# Tuning a minibinder against a MarR family regulator

The surface this binder covers has three parts: a stretch of strand and loop where charged side chains surround a tryptophan, a partly hydrophobic loop with its adjoining helix, and the C-terminal helix. It belongs to a DNA-binding MarR family transcriptional regulator from Chelatococcaceae.

Target sequence: MSTDGVTDGVADGDEPKLNLQSYLPYRMAVLSEVVAQGLARQHLNRFHIAIPEWRVLATLGAFSPLTAKAIGQHSRMHKTKVSRAVTALEARSLLRSEVSPHDRREINLWLSEEGQELYRQIVPLAHAYQAEIVAGIDPQDLETMTRTMEIIFQRADA

The starting design, a three-helix minibinder of 67 residues: SENYREVIDAVYYLKEEFKKIKKLSRFEKKLLLIHATQVFNYLKDHGIDDKMIKFLEKLMKELKKEL

In silico complex, binder last:
């Protein structure tokens, strides 16, 4: 149903628009997704590991123990994505857990022996993927990009 | 004993990171604080090693000061 026929002279078409092609926050979100999907296609899918599951596994591989809450804070993942990823990894016996003796809602998480082995297999593939996507880029440009990302992080996190 | 060993490994990792704390980015410091807090809570919950707990308190205090 159209409501625009009577008010054609209204300046509704003057509303400001966001040019997503040049809007940095949108560009960064798209880049992050494209990069993550590339890793999944090339390496993660054959291990039957989804991107959120890899993020949890990698976070625990580097920083154990953590609770699901701490993983979400660390990786900036929504708590429902963390919960689903943890459940999927637990179903495959890739995590170990220990309930906090002082708060039964606090569950400490670790990679199991199997989880550590899987992490060990994927880490070199993740490194190779990074090397591939930055191949041929001037090291000085990569350094500048890293420094610029830190500045933006500080401003957005303030 | 496996959990204990991995907690000890985490403390050693955190000690190495503390040596270079002034070189860490804000992003790295935030990640380190989360991890240090979880290791500290684990040690406190299990009554393990006053020296490690005191080290973690010092690290967490220094990280919070810089953030």
């Amino acid at each position: 149903m159209s409501t625009d026929g009577v008010t054609d002279g209204v300046a509704d078409g003057d509303e400001p628009k966001l040019n997503l092609q040049s809007y940095l926050p949108y560009r960064m979100a798209v880049l992050s997704e494209v990069v993550a999907q590339g890793l999944a296609r090339q390496h993660l899918n054959r291990f039957h590991i989804a991107i959120p599951e890899w993020r949890v596994l990698a976070t625990l591989g580097a920083f154990s123990p953590l609770t699901a809450k701490a993983i979400g804070q660390h990786s900036r993942m929504h708590k429902t994505k963390v919960s689903r990823a943890v459940t999927a990894l637990e179903a495959r016996s890739l995590l170990r857990s220990e309930v906090s003796p002082h708060d039964r809602r606090e569950i400490n998480l670790w990679l199991s022996e199997e989880g550590q082995e899987l992490y060990r297999q994927i880490v070199p593939l993740a490194h190779a993927y990074q090397a591939e996507i930055v191949a041929g880029i001037d090291p000085q440009d990569l350094e500048t990009m890293t420094r610029t990302m830190e500045i933006i992080f500080q401003r957005a996190d303030a | 004993s496996e959990n204990y060993r991995e907690v000890i490994d985490a403390v050693y990792y955190l000690k190495e990171e503390f040596k270079k704390i002034k070189k860490l980015s804000r992003f790295e410091k935030k990640l380190l604080l989360i991890h240090a807090t979880q290791v500290f809570n684990y040690l406190k919950d299990h009554g393990i090693d006053d020296k490690m707990i005191k080290f973690l308190e010092k690290l967490m205090k220094e990280l919070k000061k810089e953030l």

The binder's first helix meets target R96 and W110. Its second runs from target F153 and D157, past F63 and H74, to E98 and P101.

All structures and outcomes here come from computational prediction, not from measurement. Each round applies several mutations to the current lead, the best design so far.

## Round 1: E2→Q, E6→L, S25→D, H35→F

Do these mutations make a better binder? No, the prediction is a far worse one.

In the starting design, E2 and E6 form salt bridges with target R96, S25 rests against E150, and H35 hydrogen-bonds to the backbone of target S64. The variant cannot be placed reliably. Losing those polar bonds may contribute, as may putting an acid beside E150.

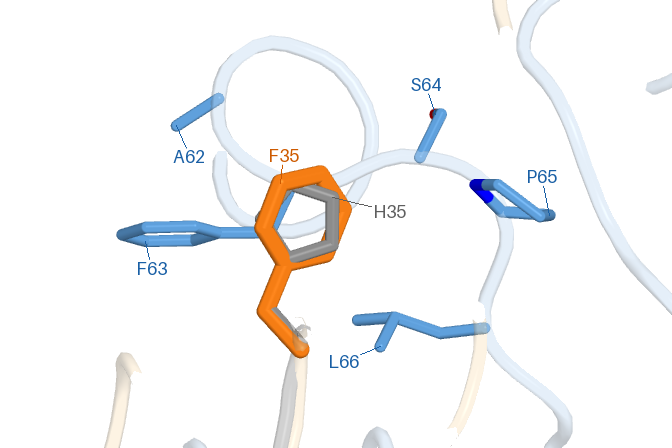
H35→F overlaid on the earlier pose near target F63 and S64, with the old side chain gray, the new one orange and target residues blue. Dashes in these pictures mark polar contacts in a single prediction; the description keeps to bonds found in a majority of the models.

## Round 2: Q38→M, D45→L

Is this variant a gain or a loss for binding? Seemingly a large loss, as modelled.

Binder Q38 lies against target L66 and A70, while D45 hydrogen-bonds to target S100. Both replacements are nonpolar, and leucine cannot make that bond, but without a dependable pose the cause stays open.

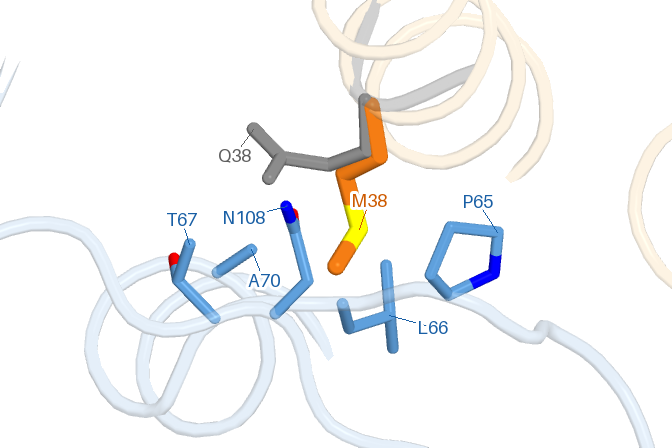
Q38→M overlaid on the earlier pose, near target L66, T67 and A70.

## Round 3: R26→L, D45→E

Would ordering this pair give us a better binder? No, a worse binder is predicted.

Leucine cannot keep binder R26's salt bridge to target D157, and glutamate may be too long for the spot D45 fills beside target S100. Both are inferences, since the variant's placement is uncertain.

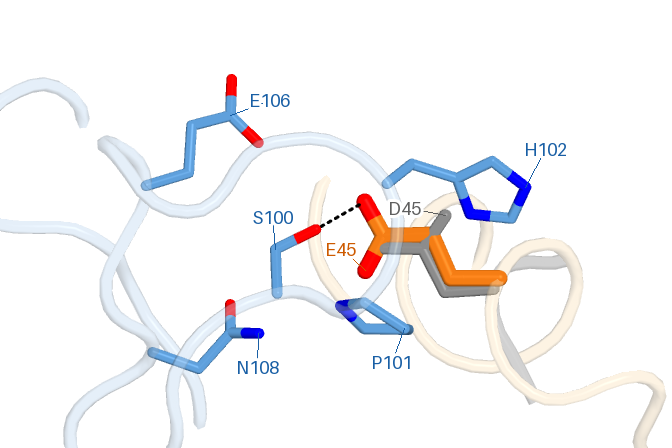
D45→E beside target S100, P101 and H102.

## Round 4: N3→W, L31→Y

What is the net effect of these mutations on binding? A predicted net loss.

Binder N3 hydrogen-bonds to target R96 and E98, and L31 touches target H74. The larger rings may fit poorly here, though no trustworthy arrangement emerges to show it.

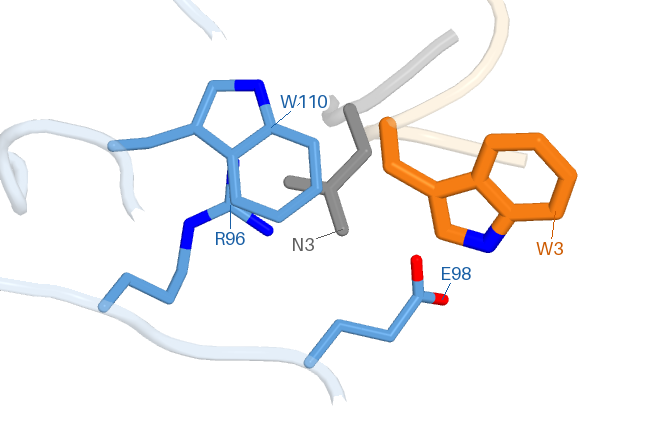
N3→W among target R96, E98 and W110.

## Round 5: R26→Y, H46→R

Are these mutations expected to increase affinity? Yes, an increase is expected.

Binder Y26 replaces the salt bridge to target D157 with a hydrogen bond and still lies against F153 and Q154. Where H46 hydrogen-bonds to target E98, R46 forms a salt bridge and also reaches the backbone of V99. Arginine's charge and length plausibly suit this strand, though either mutation could supply the gain. Both carry forward in the current lead.

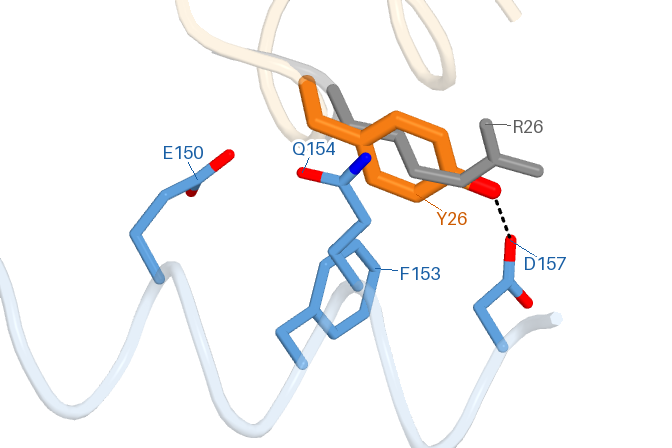
R26→Y against target E150, F153, Q154 and D157.

## Round 6: Y42→D, D45→Y

Does this pair improve the binder? No, it is predicted to be much worse.

Binder Y42 hydrogen-bonds to target E98 and nestles against N108 and W110, while D45 bonds to target S100 and H102. The new contacts are unresolved, but trading a ring for a negative charge beside E98 looks unfavorable.

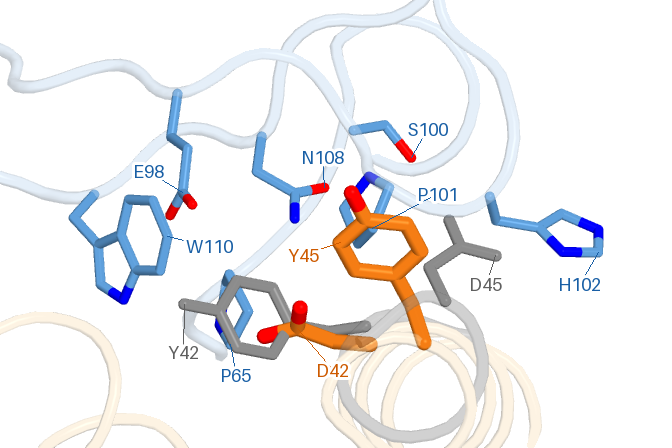
Y42→D and D45→Y near target E98, S100, H102 and W110.

## Round 7: F27→A, Y42→S

Should we count this variant as a gain or a loss? By the prediction, a heavy loss.

Two binder rings disappear: F27, which leans on target F153, and Y42, which leans on target W110. No convincing pose results, perhaps because the small replacements leave these surfaces uncovered.

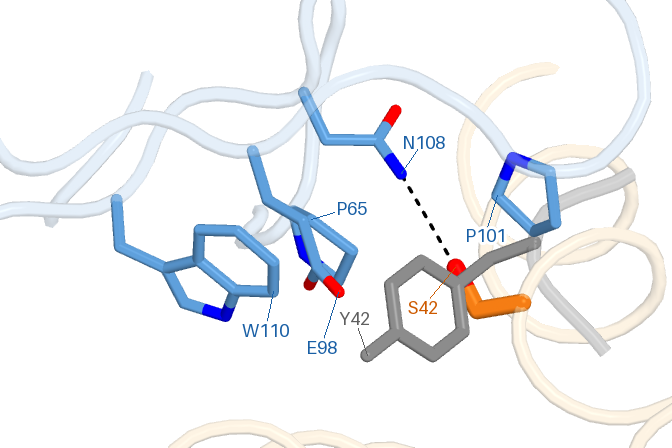
Y42→S near target E98, N108 and W110.

## Round 8: E2→D, L31→A, R46→K

Would this set be a better binder to order? No, it is expected to be worse.

Binder D2 only grazes target R96, losing E2's salt bridge. A31 keeps target H74 but no longer reaches F63. K46 retains the salt bridge to target E98 without arginine's bond to the V99 backbone. Every charge is conserved, which suggests that reach and shape matter too.

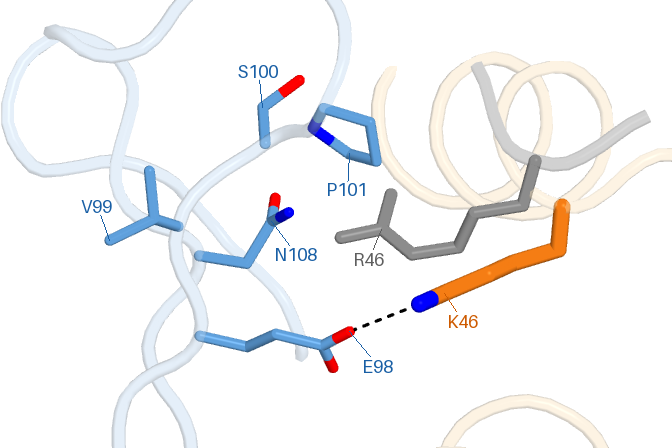
R46→K beside target E98, V99 and P101.

## Round 9: E2→Y, Y26→R, K30→V, L31→A

What do these mutations do to binding overall? They bring a large computed loss.

They remove the charges behind two salt bridges, binder E2 to target R96 and binder K30 to target D157. They also restore the original R26 and trim the side chain facing target F63 and H74. With the variant's position unclear, the blame cannot be divided.

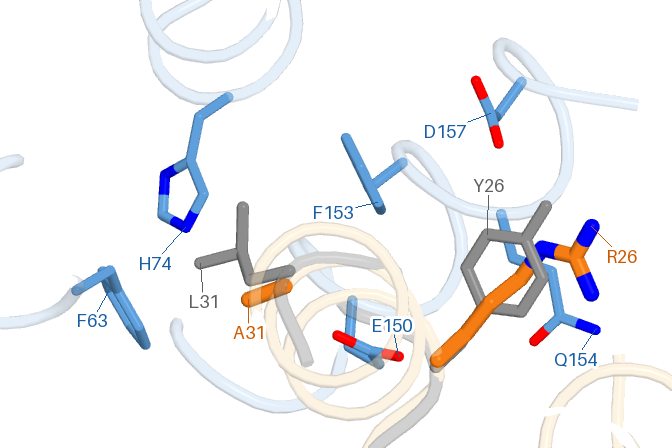
L31→A and Y26→R overlaid on the earlier pose, near target F63, H74, F153 and D157.

## Round 10: N3→E, V7→F, Y42→N

Should affinity rise with this trio? No, a steep decrease is expected.

Binder N3 and Y42 both hydrogen-bond to target E98, and V7 sits on target P65. The variant finds no reliable placement. Glutamate might repel E98, phenylalanine might crowd P65, and asparagine lacks tyrosine's broad ring.

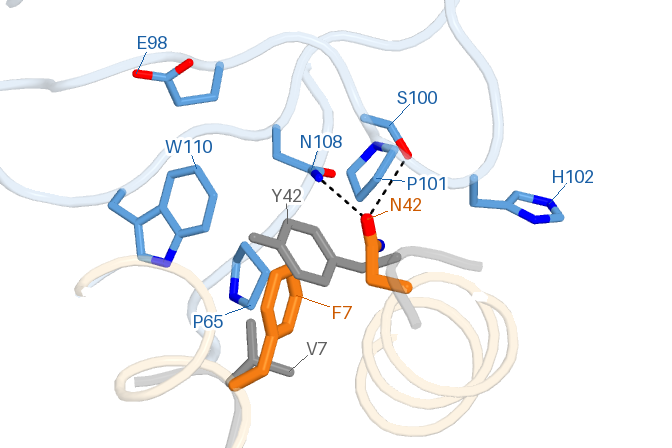
Y42→N and V7→F near target P65, E98 and W110.

## Round 11: F27→V, H35→Y

Do these two make a better binder? No, it is predicted to be about the same.

Binder V27 still touches target F153, although the backbone bond to E150 goes. Y35 does histidine's job, contacting target F63 and bonding to the S64 backbone. A few neighboring contacts drop away, yet the pair seems tolerated. The current lead stays.

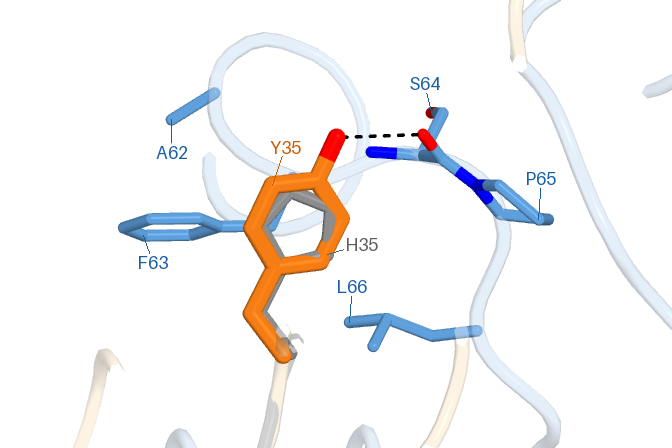
H35→Y beside target F63 and S64.

## Round 12: E2→R, F27→W

Is this pair a gain or a loss for binding? Seemingly a gain, as computed.

Binder R2 gives up the salt bridge to target R96 and forms one with E113, despite remaining near R96's like charge. W27 keeps phenylalanine's contacts with target E150 and F153 while offering a larger ring. Either could help, and both join the current lead.

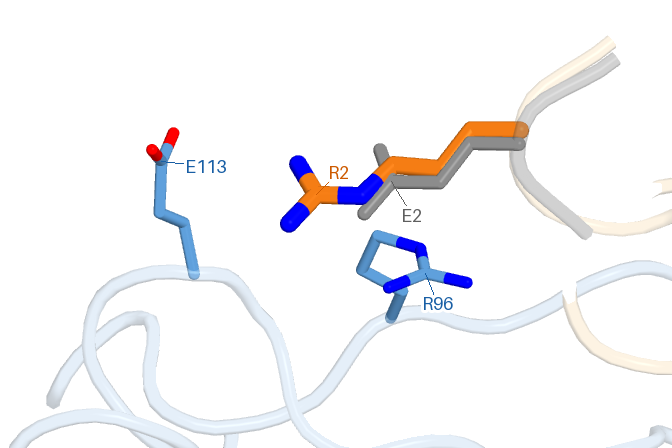
E2→R with target R96 and E113.

## Round 13: S25→T, L31→Q, Q38→V

Would ordering this variant get us a better binder than we have now? Yes, a better one is predicted.

Binder T25 settles against target E150, which serine only brushes in the current lead. Q31 keeps leucine's contacts with target F63 and H74. V38 gives up target A70 and a hydrogen bond to T67, fitting against P65 and L66, a nonpolar patch that may suit compact valine. All three carry forward.

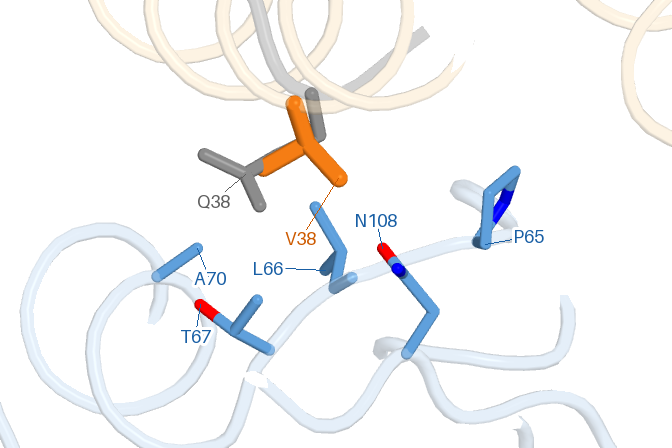
Q38→V near target P65, L66, T67 and A70.

## Round 14: N3→S, Y13→L

What is the net effect on binding here? Essentially none is predicted.

Binder S3 preserves asparagine's hydrogen bonds to target R96 and E98. Position 13 exchanges a glancing contact with target F63 for one with A62. Such similar contacts may explain the tie, and neither mutation is kept.

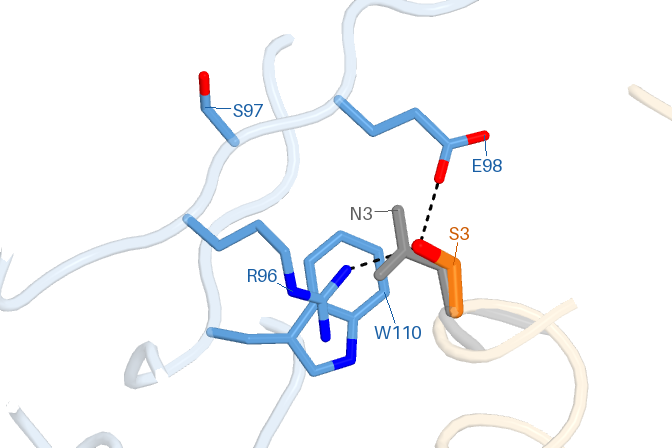
N3→S among target R96, E98 and W110.

## Round 15: V7→A, W27→L, Q31→L, L59→F

Is this set expected to raise affinity? No, a decrease is expected.

Binder A7 only skims target P65, where valine sits snugly. L27 and L31 keep their predecessors' partners, and position 59 has no lasting target contact either way. Elsewhere, binder D45 loses its backbone bond to target H102. Thinner packing at 7 and 27 is a possible cause.

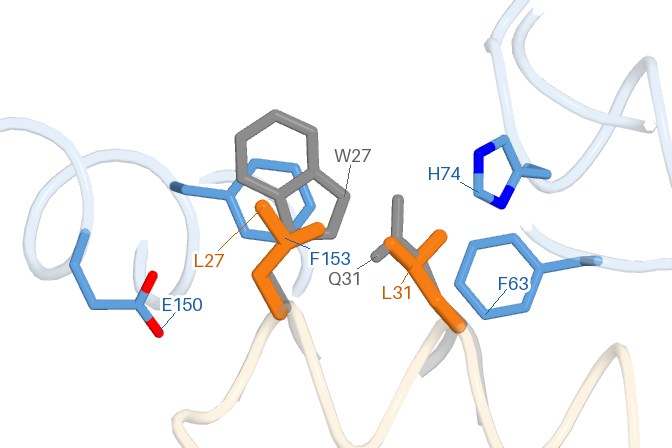
Q31→L and W27→L near target F63, H74, E150 and F153.

## Round 16: L14→H, E16→K, N41→K, D49→A

Do these mutations make the binder better? Yes, they are predicted to.

Binder N41 hardly reaches target E106, whereas the longer, positive K41 forms a salt bridge with it. Positions 14, 16 and 49 make no persistent target contact before or after. The bridge is the most visible explanation, but the others could act through the fold or overall charge. All four are kept.

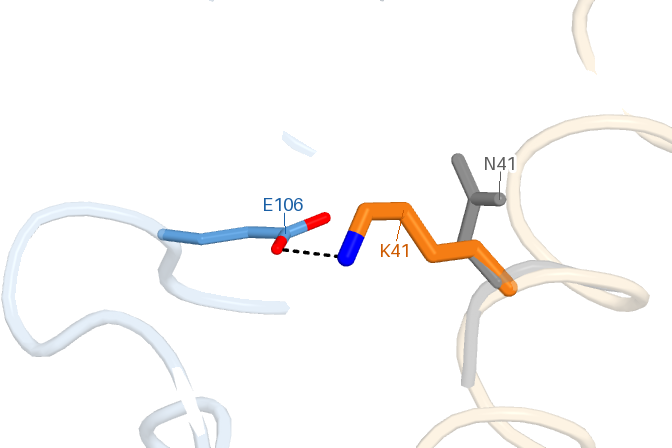
N41→K beside target E106.

## What this target wants from a binder

The best design is the round 16 variant, predicted to bind far better than the start and with a confidently modelled interface. It carries E2→R, L14→H, E16→K, S25→T, R26→Y, F27→W, L31→Q, Q38→V, N41→K, H46→R and D49→A.

Final sequence: SRNYREVIDAVYYHKKEFKKIKKLTYWEKKQLLIHATVVFKYLKDRGIADKMIKFLEKLMKELKKEL

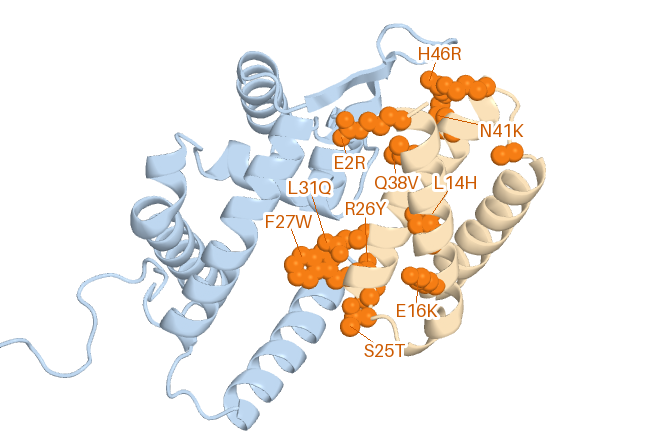
The final complex, with the target pale blue, the binder pale orange and side chains that differ from the start as orange spheres.

Because the mutations come in groups, preferences at single positions remain inferences. Along the target's strands and their connecting loop, the predictions favor long positive side chains facing acids: binder K41 at target E106, and R46 at target E98. They also favor keeping binder Y42 against target E98 and W110, and D45 at target S100. On the first helix, position 3 accepts a small hydrogen-bonding residue, E6 pairs with target R96, and position 2 accommodates arginine.

In the middle, the predictions favor valines at binder 7 and 38 around target P65, glutamine at 31, and a hydrogen-bonding ring, histidine or tyrosine, at 35. At the target's C-terminal helix, they favor binder T25 against E150, aromatic Y26 and W27 against F153, and K30 paired with D157.

The main thing to avoid is replacing binder Y42 or D45, since every variant that does so is predicted to bind worse. The predictions also discourage combinations that put tryptophan or glutamate at position 3, or that cut the packing residues at 7, 27 or 31 down to alanine.